Engineer: The target is an anti-anti-sigma factor from Geodermatophilus: MTRSPVPPHPPGAVWLEPGNGGVVLHLRGEVDAATVARWEQDRPSTGTDGTAQGVVVAVDASAAAFLNSTGVALLVRETDAHRRAGGRPELRNPSRAVLQVLRLTGMAGLFDVVTD

The starting binder is a nanobody, numbered sequentially along its chain: EVQLQASGGGLVQAGGSLRLSCAASGRTNRLAFMAWFRQAPGKEREFVTAIDLYLDDTSYTDSVKGRFTISRDNAKNTVYLEMNSLKPEDTAVYYCATTTDLNIIDSRALSAYDYWGQGTQVTVSS

Predicted complex (target, then binder):
Amino acid sequence: MTRSPVPPHPPGAVWLEPGNGGVVLHLRGEVDAATVARWEQDRPSTGTDGTAQGVVVAVDASAAAFLNSTGVALLVRETDAHRRAGGRPELRNPSRAVLQVLRLTGMAGLFDVVTD
Amino acid sequence: EVQLQASGGGLVQAGGSLRLSCAASGRTNRLAFMAWFRQAPGKEREFVTAIDLYLDDTSYTDSVKGRFTISRDNAKNTVYLEMNSLKPEDTAVYYCATTTDLNIIDSRALSAYDYWGQGTQVTVSS
Repeated sequence: MTRSPVPPHPPGAVWLEPGNGGVVLHLRGEVDAATVARWEQDRPSTGTDGTAQGVVVAVDASAAAFLNSTGVALLVRETDAHRRAGGRPELRNPSRAVLQVLRLTGMAGLFDVVTD
Repeated sequence: EVQLQASGGGLVQAGGSLRLSCAASGRTNRLAFMAWFRQAPGKEREFVTAIDLYLDDTSYTDSVKGRFTISRDNAKNTVYLEMNSLKPEDTAVYYCATTTDLNIIDSRALSAYDYWGQGTQVTVSS
């Protein structure tokens, strides 16, 4: 086999955008160990109560196709500051696969799931 | 706190049809599943059907598959049960139920549901 590997679909991504009342964590594609590793290398410094850009109040999962256990851990960790402050982070437009993984890991209840 | 109101029961001949409704009120923004259970005289309350309010996945007990259809409104606070080809063994009080637990493991179990409506009687005459 001599071909350079080309992923069958774009690599996953995670990034932050400003939002109402805090920051929104955006997911795209397959959020797996490689995606999380890239996030860890590039992520803004976090304080004790959130990211350097503010507290993550929501996760936009509308472009995420897949989330493994490493991706679940990322979501829970990055939204924990909002939860500790008494909030409940939104999970926006999760795919079937994303919501099912959160249910199977027992983590779906940590979010307010919002769909259009 | 969630309140449920079941309606639409009645008397119908075998082979007939009925449509039940279950309306939720109160804090309905986190409803995860809605379900119908039934209890015939002298029997335990048993699962009939459920709908996942986020994924629209449905499940049915075997004896009603192909005859009963669960559906919901766009606001996810009312569910309907369309019952066709009714049989005398479908005679029961029908209860609707809901839960706010997004992590429930078994949507068919009585213990999965925290909020219950008053029943509505369905009687199918031979």

What does the site look like?

Analyst: The target offers helical residues, including Arg96, Leu99 and Arg103, beside loops and a strand carrying Asp112 and Val113. The binder's Arg30 in CDR1 pairs with target Asp112, while its Asp52 and Asp57 in CDR2 pair with target Arg103 and Arg96. CDR3 lies along the target's backbone. Every structure and binding verdict here comes from computation, not experiment.

Engineer: What does L55H do in CDR2, where the binder's leucine rests against target Arg96 and Leu99?

Analyst: Predicted affinity increases, making this candidate the incumbent. His55 keeps both contacts and hydrogen-bonds to target Arg96 and the backbone of Pro94. A compact, polar ring probably suits this partly greasy, partly polar spot.

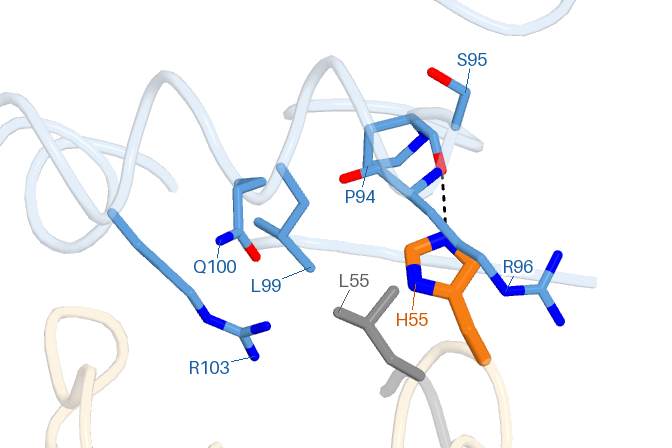
L55H near target Pro94, Arg96 and Leu99, with the old side chain gray, the new one orange and target residues blue. Here and below, any dashes link polar atoms that lie close in one sampled model; a bond that most other predictions lack is treated as absent in the text.

Engineer: How about N103F with I105Y in CDR3? Binder Asn103 bonds to the backbone of target Gly106, Ala108 and Gly109, and binder Ile105 touches target Arg103 and Leu104.

Analyst: Computed binding goes down sharply, and no reliable pose emerges. Phenylalanine cannot make the amide's hydrogen bonds, and tyrosine may crowd the helix. Either could be responsible.

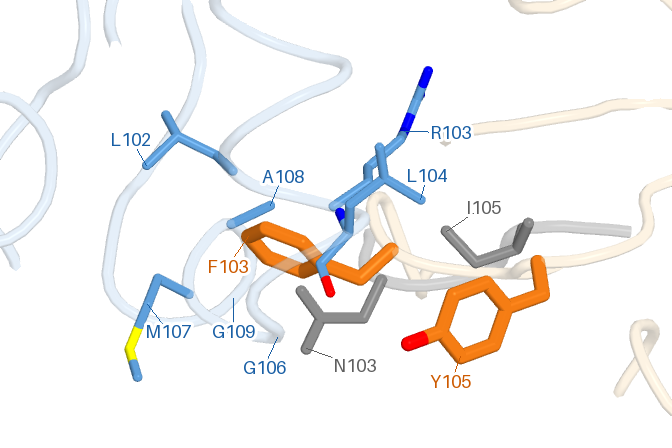
N103F and I105Y overlaid on the incumbent's pose, near target Arg103, Leu104 and Gly106.

Engineer: And F33D with H55D? In CDR1, Phe33 leans on target Arg103, while His55 meets target Pro94, Arg96 and Leu99.

Analyst: This candidate is far inferior by the score, with no dependable placement. Acids might seem suited to arginines, but both already have aspartate partners, and losing two rings probably costs packing.

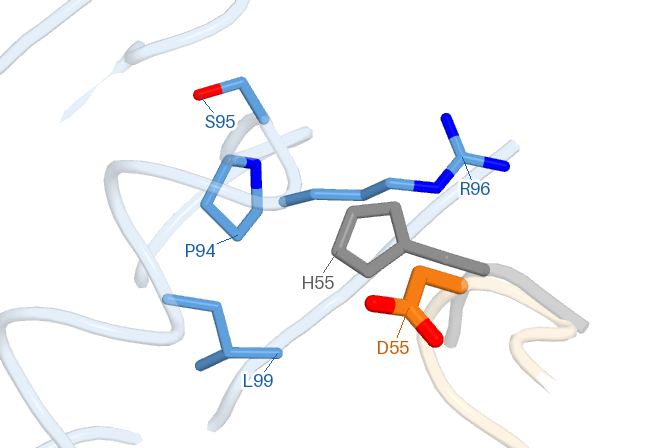
H55D overlaid on the incumbent's pose, near target Pro94, Arg96 and Leu99.

Engineer: What about L110I, at a CDR3 leucine with no lasting target contact?

Analyst: Predicted affinity is essentially unchanged, so the incumbent stays. Isoleucine makes no stable contact either.

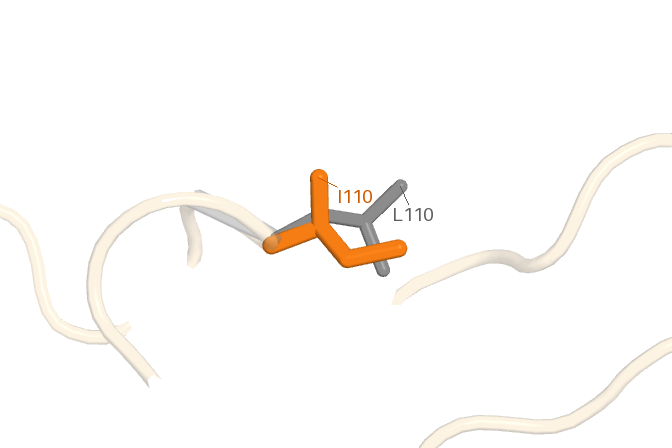
L110I, with no target residue near enough to draw.

Engineer: Binder Ile104 in CDR3 only grazes target Arg103. What happens with I104T?

Analyst: It is expected to enhance affinity and is carried forward. Threonine also just brushes the arginine, while binder Arg30 gains a hydrogen bond to target Gly109's backbone. Any benefit may be indirect, since the local contacts don't explain it.

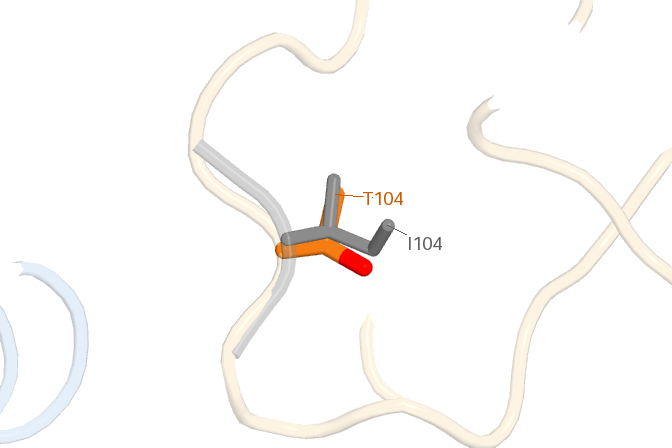
I104T, with no target residue within drawing range.

Engineer: Then R30Y? The binder's arginine bridges to target Asp112 and bonds to the backbone of Gly109 and Phe111, though it sits against the like-charged target Arg88.

Analyst: Computed binding goes down steeply, leaving no trustworthy pose. The salt bridge and hydrogen bonds apparently outweigh any repulsion.

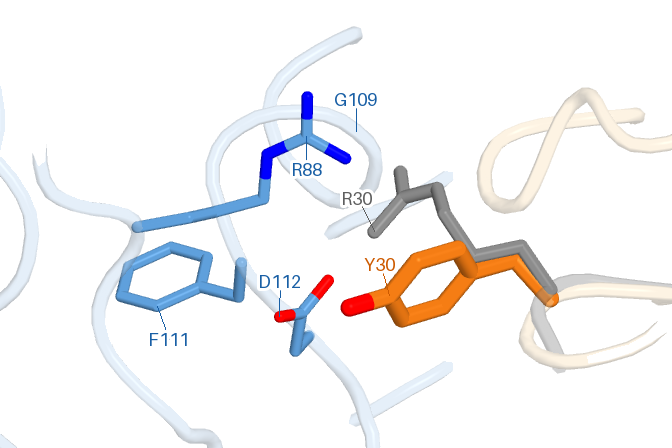
R30Y overlaid on the incumbent's pose, near target Arg88, Phe111 and Asp112.

Engineer: How does F33W with I105S fare? Both original residues touch target Arg103, and Ile105 also reaches target Leu104.

Analyst: Predicted affinity decreases greatly, and the binder's placement becomes uncertain. Tryptophan may be too large, or serine too small to cover the helix; the pair can't tell us which.

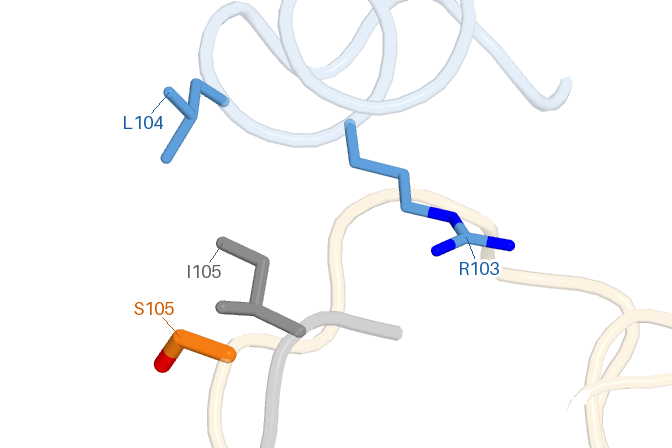
I105S beside target Arg103 and Leu104.

Engineer: What of H55Y, replacing the histidine at target Pro94, Arg96 and Leu99?

Analyst: It is expected to reduce affinity substantially. Tyrosine retains the packing and bonds to the backbone of target Pro94 and Ser95. However, binder Arg30 loses both backbone bonds, and binder Phe33 leaves target Arg103. The longer side chain probably shifts the binder, and new bonds elsewhere don't compensate.

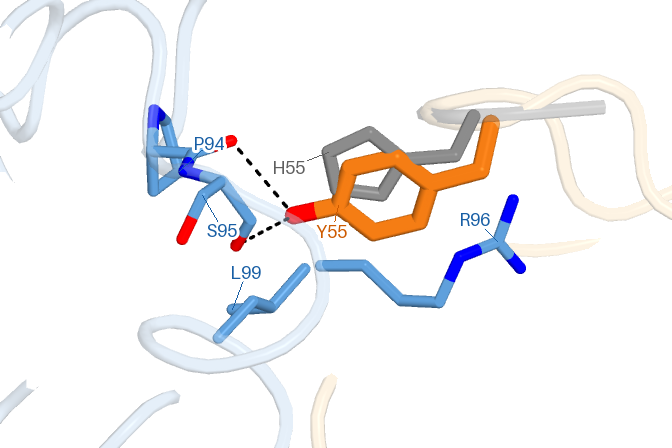
H55Y among target Pro94, Ser95, Arg96 and Leu99.

Engineer: Consider Y54F with L102F. In CDR2, Tyr54 covers target Leu99, Val113 and Thr115. In CDR3, Leu102 touches target Ala108 and Val113, and its backbone bonds to target Arg103.

Analyst: Computed binding goes down a long way, without a credible pose. A ring may not fit in the leucine's space, though the tyrosine's missing hydroxyl isn't tested separately.

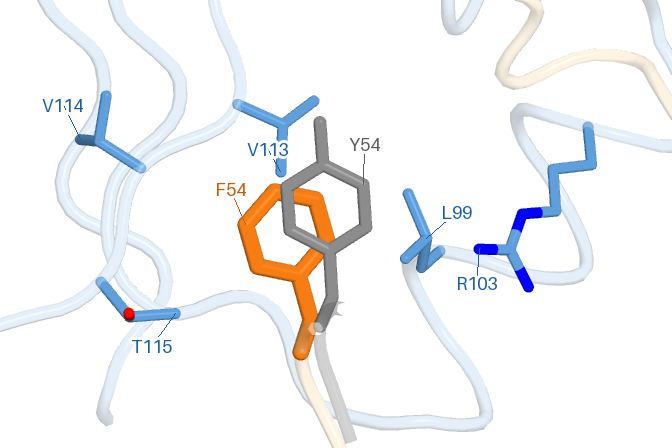
Y54F near target Leu99, Val113 and Thr115.

Engineer: And D52I with Y54W? Binder Asp52 forms a salt bridge with target Arg103, and Tyr54 lies on that same Leu99 and Val113 patch.

Analyst: The pair is much inferior by the score and yields no convincing complex. Isoleucine cannot balance the arginine's charge, and tryptophan adds bulk, so either may hurt.

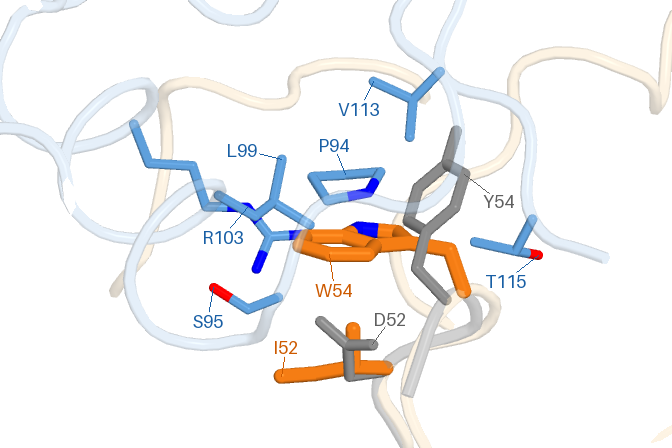
D52I and Y54W overlaid on the incumbent's pose, near target Leu99, Arg103 and Val113.

Engineer: Binder Thr104 has only a glancing contact with target Arg103. What does T104W do?

Analyst: Predicted affinity decreases sharply, and no pose is well supported. So slight a contact doesn't explain that, but the large ring might disturb CDR3's shape.

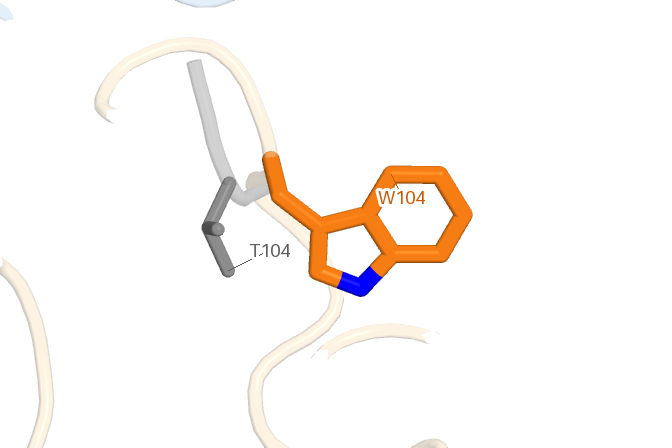
T104W, with no target residue close enough to show.

Engineer: What about F33L, at the ring resting on target Arg103?

Analyst: Computed binding goes down heavily. Leucine makes no lasting contact, and binder Arg30 and Asn103 both lose bonds to the target's backbone. The flat phenyl face probably supports the arginine and steadies the surrounding interface.

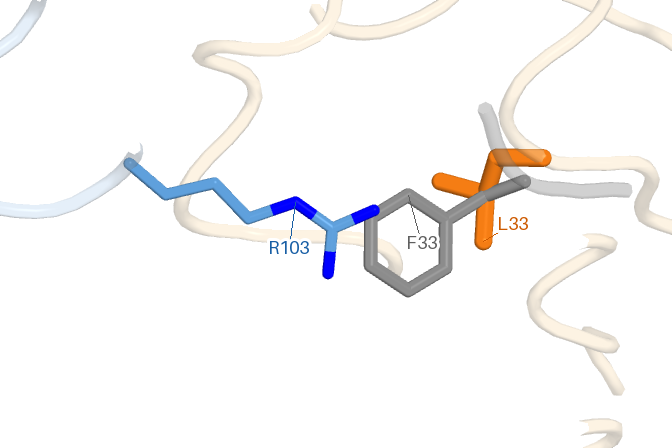
F33L beside target Arg103.

Engineer: Suppose H55L restores leucine where histidine meets target Pro94, Arg96 and Leu99?

Analyst: It is expected to reduce affinity. Leucine still packs and bonds to target Arg96 through its own backbone, but the Pro94 bond disappears and binder Tyr54 and Asp57 lose some packing. Histidine seems to supply that bond without tyrosine's length.

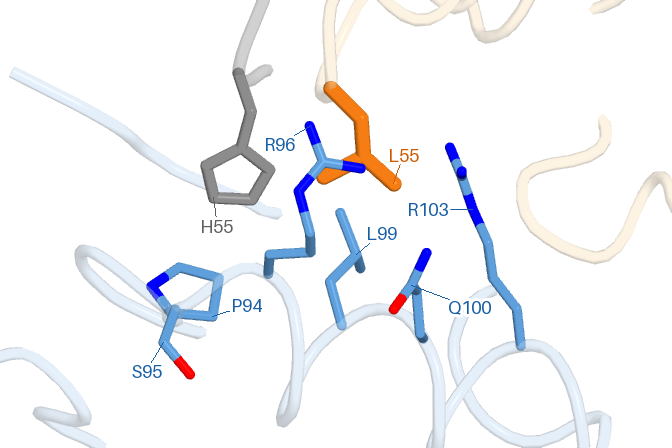
H55L near target Pro94, Arg96 and Leu99.

Engineer: How about Y54I with A109P? Tyr54 touches target Leu99, Val113 and Thr115, while binder Ala109 in CDR3 has no persistent contact.

Analyst: This candidate is superior by the score, and both changes enter the incumbent. Ile54 keeps target Leu99 and Val113, and Pro109 stays off the target. Binder Thr104 gains a backbone bond to target Arg103, while binder Arg30 loses its bond to Phe111. Isoleucine may fit the hydrophobic patch better, or proline may stiffen the loop; neither is isolated.

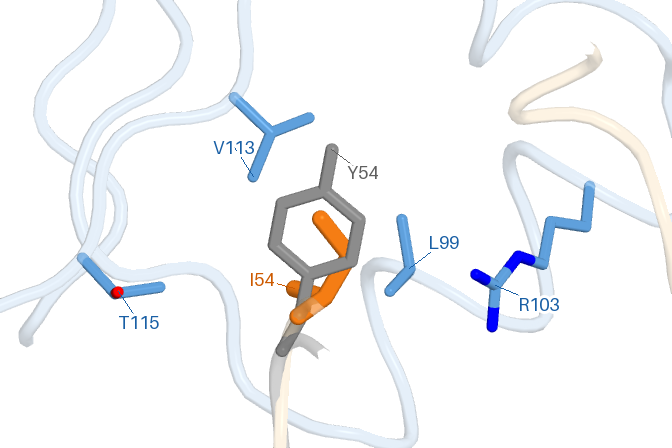
Y54I near target Leu99, Val113 and Thr115.

Engineer: And D101N with T104I? Binder Asp101 in CDR3 holds no steady contact, and Thr104 has that backbone bond to target Arg103.

Analyst: Computed binding stays about level, so neither is kept. Asn101 remains out of contact, and Ile104 merely skims the arginine, suggesting that the bond matters little.

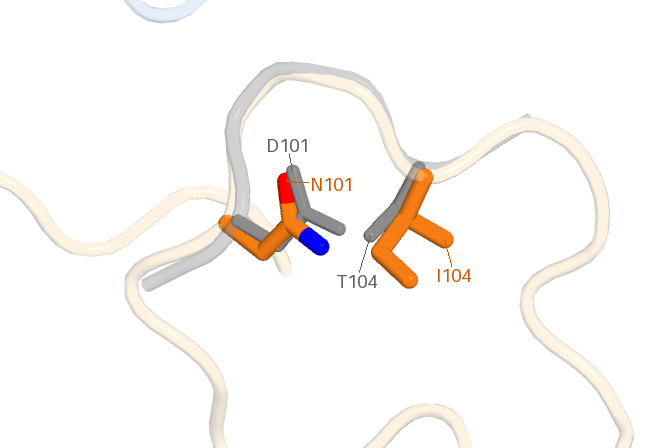
D101N and T104I, with no target residue in drawing range.

Engineer: What happens with I54Q, where isoleucine sits on target Leu99 and Val113?

Analyst: Predicted affinity decreases markedly, with no reliable pose. A flexible, polar amide is probably a poor partner for those hydrocarbon side chains.

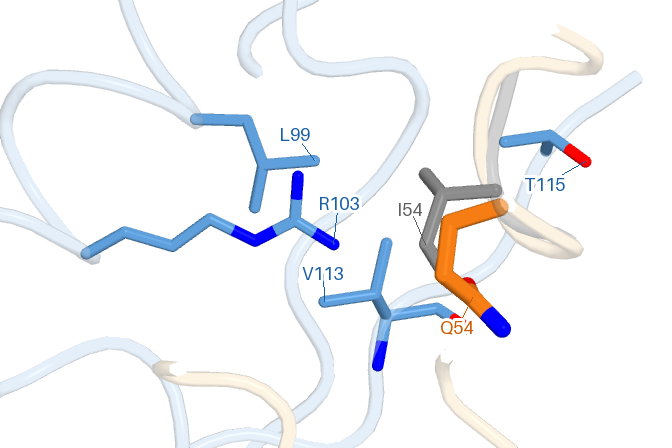
I54Q overlaid on the incumbent's pose, near target Leu99 and Val113.

Engineer: And T104I alone, at the threonine whose backbone bonds to target Arg103?

Analyst: The score is about even, and threonine stays. The bond again gives way to a faint contact. Threonine's earlier advantage may therefore depend on the surrounding sequence.

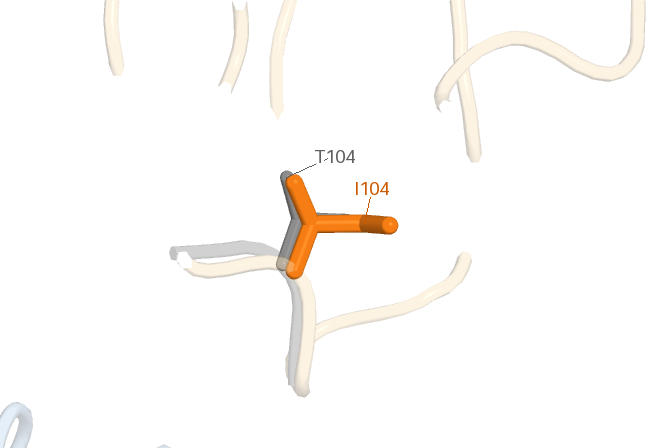
T104I, with no target residue near enough to appear.

Engineer: Which design comes out best?

Analyst: The one carrying Y54I, L55H, I104T and A109P, far superior to the start by the score and with a confidently predicted interface: EVQLQASGGGLVQAGGSLRLSCAASGRTNRLAFMAWFRQAPGKEREFVTAIDLIHDDTSYTDSVKGRFTISRDNAKNTVYLEMNSLKPEDTAVYYCATTTDLNTIDSRPLSAYDYWGQGTQVTVSS

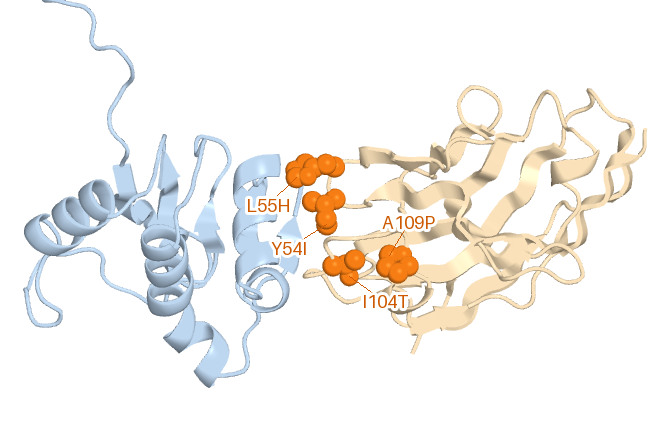
The final complex, with the target pale blue, the binder pale orange and the changed side chains as orange spheres.

Engineer: What does this target want from a binder?

Analyst: The predictions favor binder Arg30 against target Asp112, Phe33 against target Arg103, a hydrophobic residue such as Ile54 over target Leu99 and Val113, and His55 beside target Pro94. They also retain the binder's Asp52 and Asp57 for the target's arginines, Asn103 for backbone hydrogen bonds, and Leu102 and Ile105 for packing, although none of these is changed alone. Binder position 104 accepts threonine or isoleucine. The predictions disfavor tyrosine at binder position 30, leucine at 33, glutamine at 54, and larger rings such as tyrosine at 55 or tryptophan at 104.